Client: The target is a LuxR family transcriptional regulator from Alicyclobacillus ferrooxydans.

Target sequence: MKYQEQKTQAGVYHIKNKRNQLSFVDSTRNINTIQRQRFMLEHHTHPNKSLQADWDKFGADAFAFEVLEILEKEPDEYYDLKGSLKKLKEKWVQQLQPVGHTGY

Starting minibinder: SIAEEKEFKKAAKRLKKILLAFLELDDDDEVDEETFEELANMLKKLLKNEGIDYISEDDVRKIVKEAVEEYRKRRRKRRRRKKKAASQ

Computed backbone of the complex, before any changes:
């Protein structure tokens, strides 16, 4: 889309292992980062060693990539973007893991 | 060794293309220090996966810098073509 606005969207996403229900939950200033996460897993270069190991073991079809929430930015809150993303990530990390697990 | 240098140069040419593909996935991305370090770590892992573990940090960062410079050049060309098309 040549004329589409190129505004970045901040938010939280996860990469869920459907075999064990563990999630890699992360926040980002730019949700397009999901494409880069998949790229790294496909090339065996992801920095999260346990996620990469499970990707290599179970294959790409075992994993789901989903946007969990887009951060709604107020005009007056842009200077605390990091804090807002951290809180949002912590909320989703708490909600998504199996009991007794911290995830990837 | 001369053999190791040839192996590295061949791999670097191929792997630089992978770094460019990675950068192109996010057309709106500026290459900040965090992204630069991400590329450097990825290149080190790509080289290790091919059995090339004798490369200095400086050589890794040099290749990453070349990929980033090529990416920025491509973006400037796209902006100029886009601007020209809009004025027609």

All structures and binding outcomes discussed here are computed predictions, not measurements.

The first candidate is D29Q with E38Q. The binder's loop residue Asp29 forms a salt bridge with target Arg36, and Glu38 in helix 2 grazes target Met40. Does the pair improve binding?

Consultant: Yes, predicted binding goes up, and this becomes the parent. Gln29 hydrogen-bonds to Arg36, Gln38 still grazes Met40, and binder Met42 gains contact with target Phe39. Either substitution could be responsible.

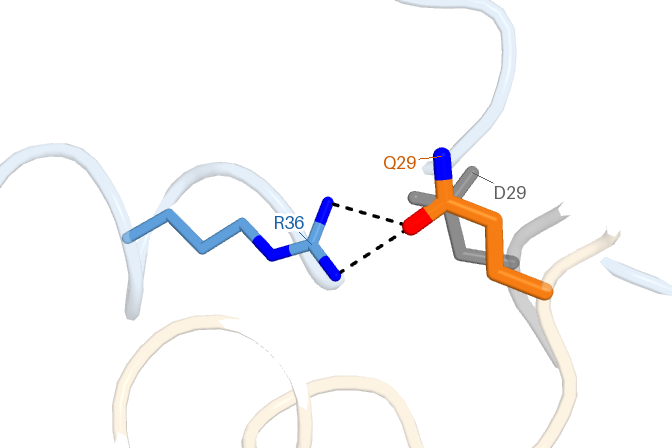
D29Q beside target Arg36, with the old side chain gray, the new one orange and target residues blue. Dashes in these pictures mark polar contacts in a single prediction; the description keeps to bonds found in a majority of the models.

Client: Binder Asp26, in the loop, hydrogen-bonds to target Asn30. Lys45, in helix 2, touches target Thr45 and bonds to the His46 backbone. Is D26A with K45H stronger or weaker than the parent?

Consultant: Neither. It is predicted to be on par, so the parent stays. Ala26 meets target Asn32 and Thr33, and His45 lies against target His44 and Thr45, bonding to the His44 backbone. Losses elsewhere, including Gln29's bond to Arg36, may offset these gains.

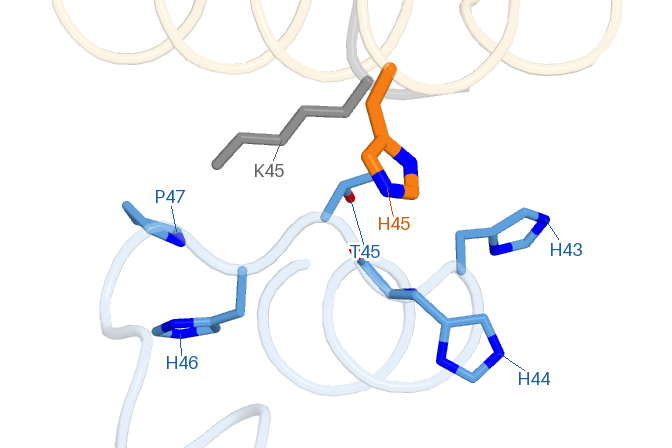
K45H with target residues His43 through Pro47.

Client: Is binding better after L25F, D26E, D32R and A86V? Leu25 in helix 1 rests on target Gln35, Arg36 and Phe39, and Asp26 bonds to Asn30. Loop residue Asp32 has no steady partner, while Ala86 in helix 3 touches target Tyr3.

Consultant: No, it is predicted to be far worse. Phe25 keeps the same neighbors and Glu26 pairs with Arg36, but binder Leu23 and Gln29 lose their bonds to that arginine. Arg32 also sits near target Arg29, so repulsion may contribute.

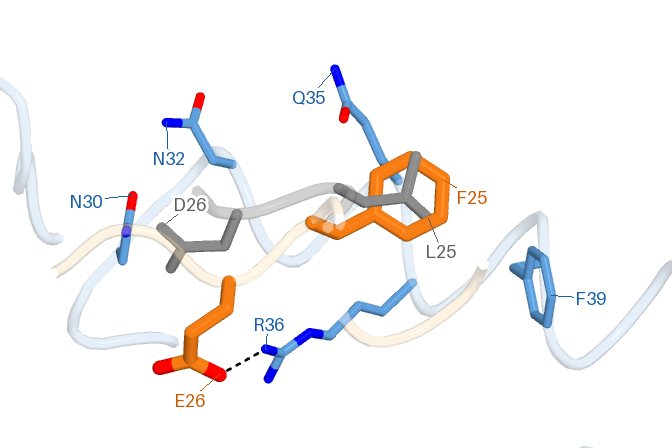
L25F and D26E with target Asn30, Asn32, Gln35, Arg36 and Phe39.

Client: In helix 1, Phe22 and Leu23 both make backbone hydrogen bonds to target Arg36, and Phe22 nestles against Arg36, Phe39 and Met40. Sum up the effect of F22W with L23D.

Consultant: Greatly reduced binding is predicted, with no reliable placement of the binder. Tryptophan may be too bulky, or aspartate may unsettle the helix, but there are no contacts to judge by.

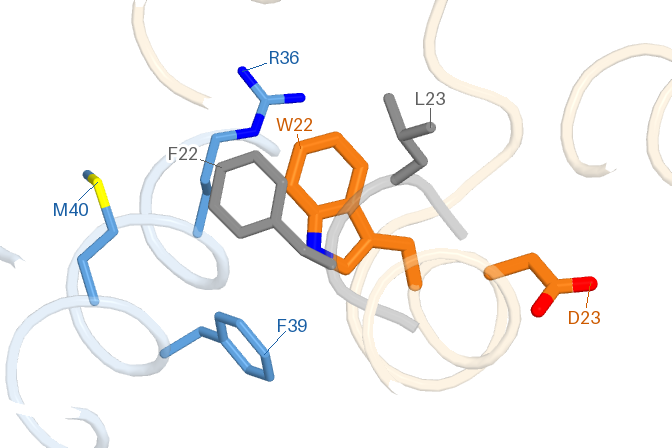
F22W and L23D with target Arg36, Phe39 and Met40.

Client: How does D26A with K45T look? Again, Asp26 bonds to target Asn30, and Lys45 contacts target Thr45 and His46.

Consultant: Promising: modelled binding improves, making this the parent. The pose shifts, Ala26 meets target Asn32 and Thr33, and binder Asp28 forms a salt bridge with Arg36. The binder's new Thr45 touches the target's Thr45. Only position 45 separates this from the K45H candidate, so threonine is favored over histidine here, perhaps because it is more compact.

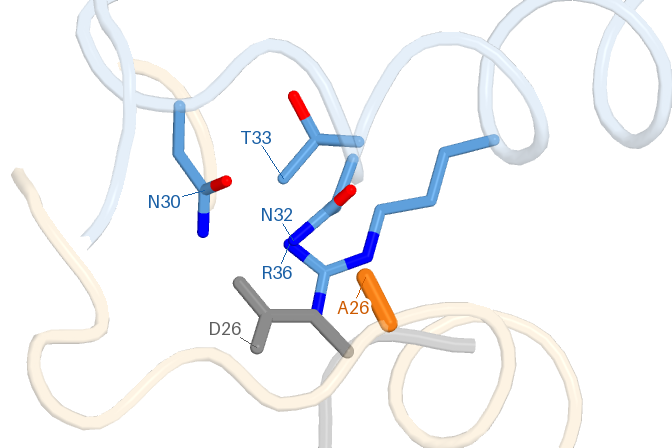
D26A with target Asn30, Asn32, Thr33 and Arg36.

Client: Ala21 in helix 1 touches target Phe39, and Lys83 in helix 3 touches target Tyr3. Does A21I with K83L help?

Consultant: No, expected binding stays about the same. Ile21 still meets Phe39, while Leu83 loses Tyr3. New bonds from the binder's loop to target Asn30 may compensate. The parent is kept.

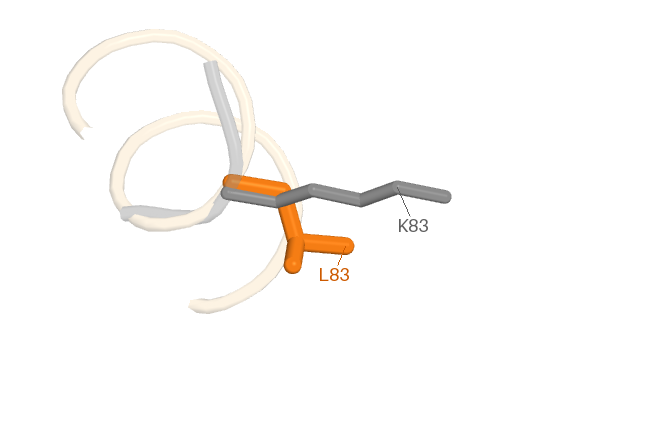
K83L, with the old binder laid onto the new pose and no target residue near enough to draw.

Client: Leu23's backbone bonds to target Arg36, and Asn41 in helix 2 bonds to the backbone of target Thr45. Is L23D with N41H stronger or weaker?

Consultant: Much weaker in the prediction, which finds no dependable pose. Both candidates containing L23D fare badly, casting suspicion on aspartate there, though neither tests it alone.

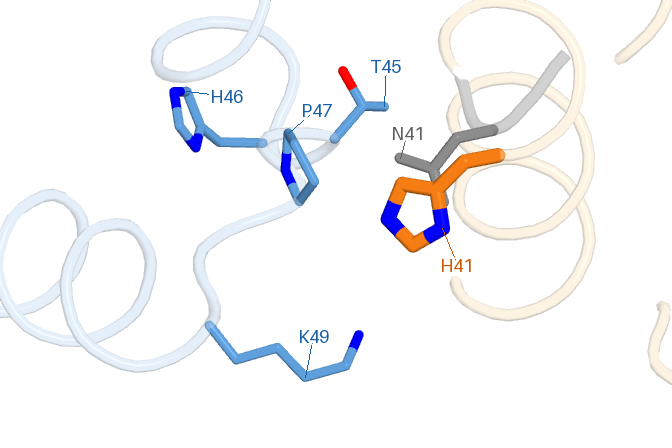
N41H with target Thr45, His46, Pro47 and Lys49.

Client: Is binding better after F22R and Y71F? Phe22 sits against target Arg36, Phe39 and Met40, while Tyr71 in helix 3 only brushes Arg36.

Consultant: No, computed binding is far worse, and the pose is uncertain. F22R is the likelier cause, since it would put a positive charge beside Arg36 and two hydrophobic side chains.

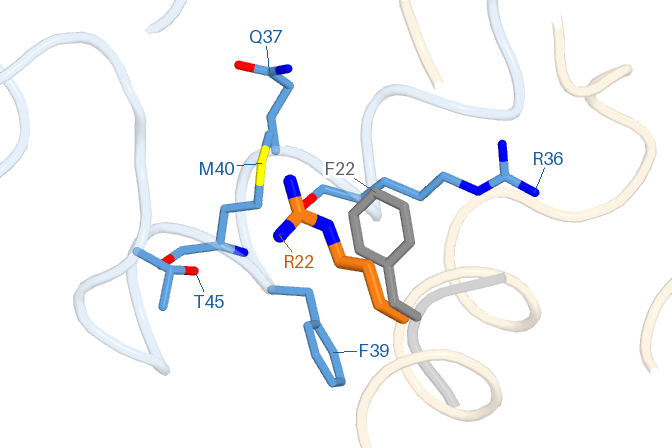
F22R laid onto the parent's pose, with target Arg36, Gln37, Phe39, Met40 and Thr45.

Client: What is the consequence of F22K with K83Q? They replace that same phenylalanine and the lysine touching target Tyr3.

Consultant: Sharply reduced predicted binding, again without a trustworthy pose. The Tyr3 contact seems dispensable in the K83L candidate, so the probable problem is trading an aromatic ring for a charge at position 22.

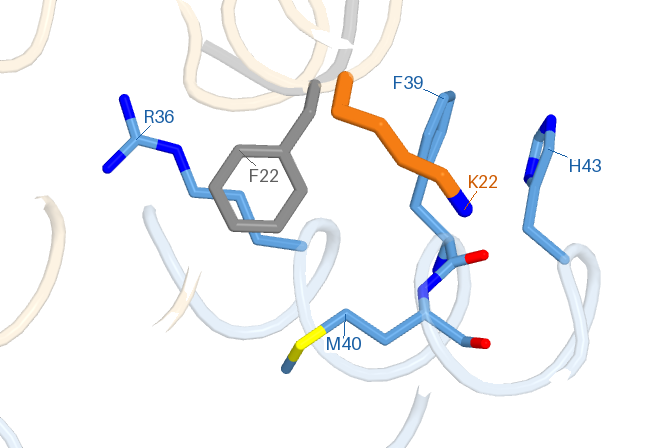
F22K laid onto the parent's pose, with target Arg36, Phe39, Met40 and His43.

Client: How do L23R, L25F, Q29N and E30K look? Leu23 bonds to target Arg36, and Leu25 lies against Gln35, Arg36 and Phe39. In the loop, Gln29 and Glu30 skim target Glu5 and Arg29, respectively.

Consultant: Poor; modelled binding deteriorates greatly, and no convincing complex emerges. Adding positive charge near target Arg29 and Arg36 is plausibly unfavorable, although the bulkier Phe25 could also matter.

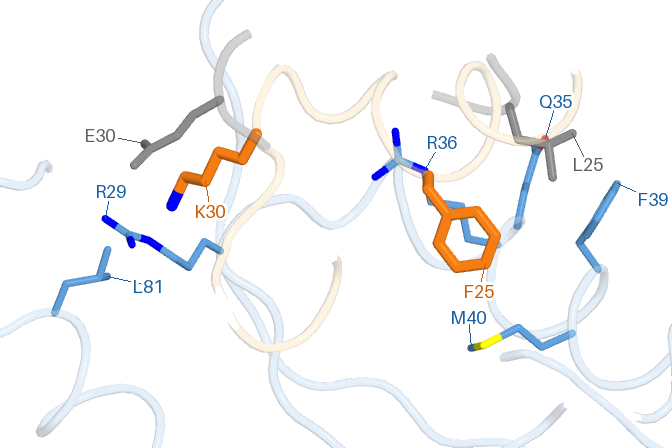
L25F and E30K laid onto the parent's pose, with target residues including Arg29, Gln35, Arg36 and Phe39.

Client: Do E34H, L46H, Y71L and S87E improve binding? In helix 2, Glu34 sits near the like-charged target Asp26, and Leu46 rests on target Thr45. In helix 3, Tyr71 brushes Arg36 and Ser87 has no stable contact.

Consultant: No, this candidate is predicted to bind worse. His46 hardly reaches Thr45, the other new residues have no steady partners, and helix 3 loses contacts with target Glu5 and Tyr3. Binder Arg75 also comes near Arg36. These costs may outweigh relief of the repulsion at position 34.

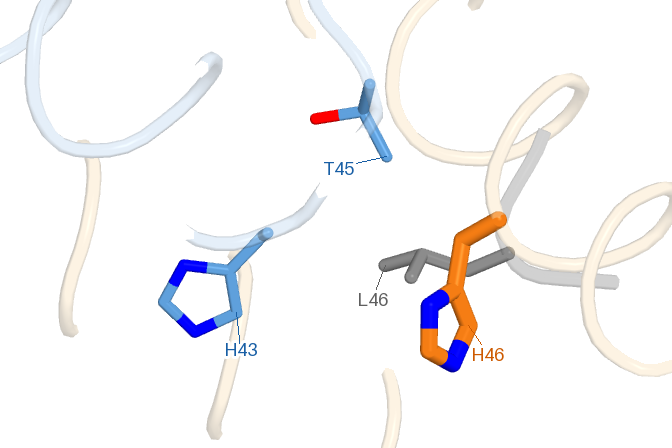
L46H with target His43 and Thr45.

Client: In helix 3, Arg79 forms a salt bridge with target Glu5, and Lys83 touches Tyr3. Is R79S with K83R stronger or weaker?

Consultant: Neither; it is computed to be about level with the parent, which stays. Both contacts disappear, suggesting that they contribute little and that their loss does not explain the previous result.

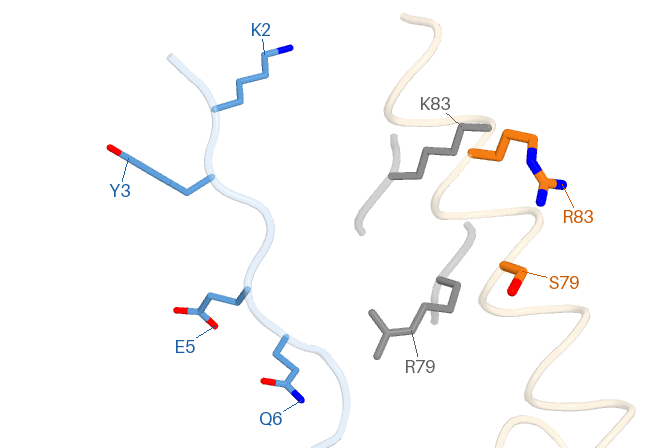
R79S and K83R with target Lys2, Tyr3, Glu5 and Gln6.

Client: Is binding better after A21G, L25A, R61K and R75Y? Ala21 and Leu25 both touch target Phe39, with Leu25 also meeting Gln35 and Arg36. In helix 3, Arg61 has no steady contact and Arg75 grazes target Glu5.

Consultant: Better, yes, by prediction, and this is the new parent. Gly21 scarcely reaches Phe39, Ala25 retains only Phe39, and Lys61 has no lasting partner. Tyr75 and binder Asp27 now hydrogen-bond to target Gln6, and Ala26 settles against Arg36. Smaller side chains on helix 1 may let the loop sit closer, but no single substitution can take the credit.

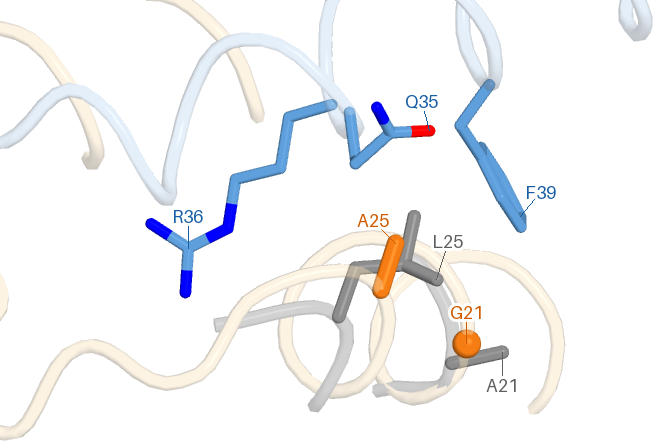
L25A and A21G with target Gln35, Arg36 and Phe39.

Client: Sum up G21V with Y71Q. Gly21 and Tyr71 make only glancing contact with target Phe39 and Arg36, respectively.

Consultant: Greatly reduced binding is expected. Val21 presses on Phe39 and Gln71 has no steady contact, while Ala25 loses Phe39 and Asp27 loses its bonds to Gln6. Valine may disturb this parent's fit. However, isoleucine is tolerated at position 21 in the earlier parent, so size alone is no explanation, and Y71Q may contribute.

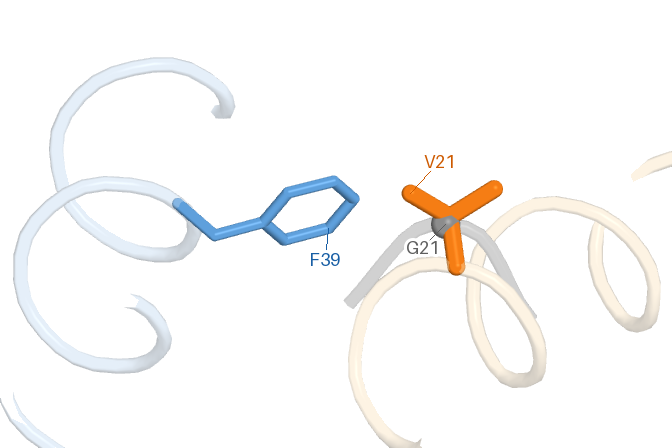
G21V beside target Phe39.

Client: How do F22Y, L23A, A26E and Q29M look? Phe22 sits against target Arg36, Phe39 and Met40 and, like Leu23, makes a backbone bond to Arg36. Ala26 touches target Asn32 and Arg36, and Gln29 now bonds to target Gln6.

Consultant: Poor; predicted binding falls steeply. The pose shifts, both backbone bonds to Arg36 vanish, Tyr22 misses Met40, and Met29 loses Gln6. Glu26 gains a salt bridge with Arg36, which apparently cannot repay those losses.

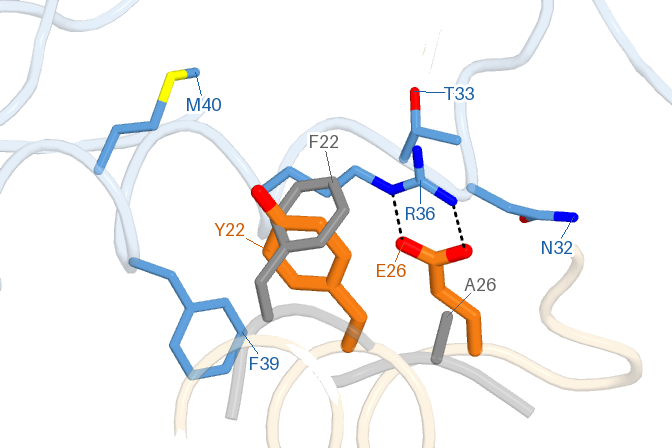
F22Y and A26E, with the old binder laid onto the new pose, beside target Asn32, Thr33, Arg36, Phe39 and Met40.

Client: Ile18 in helix 1 contacts target Phe39 and His43, and Met42 in helix 2 contacts target Phe39, Met40 and Thr45. Does I18M with M42I strengthen binding?

Consultant: No, modelled binding stays about the same, and the parent stands. Met18 keeps both partners, and Ile42 keeps all but Phe39. Both remain hydrophobic, which probably preserves enough packing.

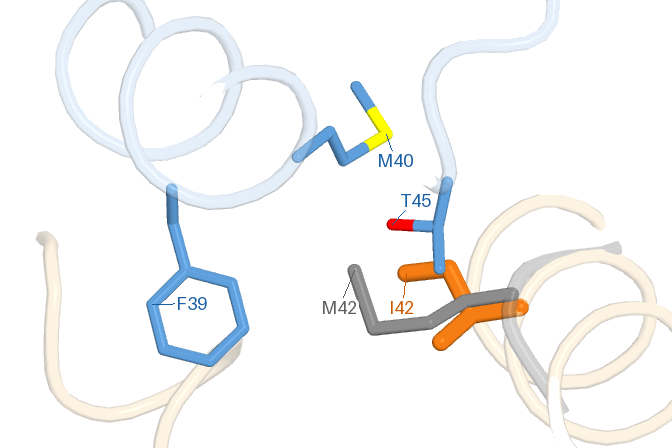
M42I with target Phe39, Met40 and Thr45.

Client: Which design is best overall?

Consultant: The one carrying D29Q, E38Q, D26A, K45T, A21G, L25A, R61K and R75Y. It is predicted to bind far better than the starting design, with a confidently modelled interface.

Final sequence: SIAEEKEFKKAAKRLKKILLGFLEAADDQEVDEETFEQLANMLKTLLKNEGIDYISEDDVKKIVKEAVEEYRKRYRKRRRRKKKAASQ

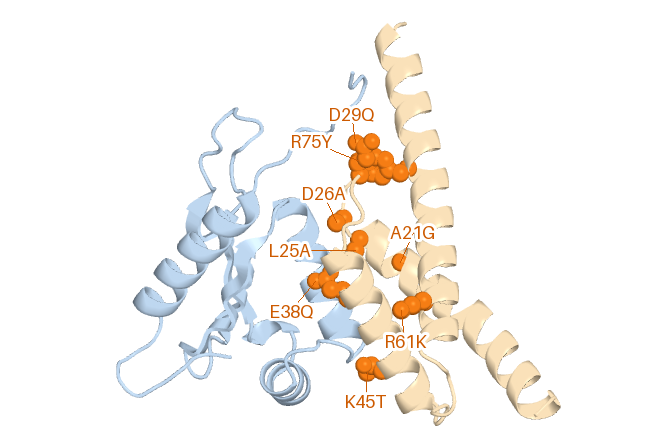
The final complex, with the target pale blue, the binder pale orange and side chains that differ from the start as orange spheres.

Client: What does this target want from a binder?

Consultant: The predictions favor hydrophobic packing around target Phe39 and Met40, centered on binder Phe22, with backbone bonds from Phe22 and Leu23 to target Arg36. Every candidate replacing either residue fares far worse, though always alongside other substitutions. Binder positions 18 and 42 tolerate the hydrophobic swaps tried, while binder Asn41, Thr45 and Leu46 gather around the target's Thr45.

They also favor small residues at binder positions 21, 25 and 26 in combination, followed by a polar, acidic loop. Binder Asp28 pairs with target Arg29 and Arg36, and Glu30 with Arg29, while binder Asp27, Gln29 and Tyr75 hydrogen-bond to target Gln6. Positions 79 and 83 appear to matter little.

The substitutions to avoid, judging from the candidates that contain them, are charges at binder positions 22 or 23, a larger ring at 22, phenylalanine at 25, glutamate at 26, and positive loop residues facing the target's arginines.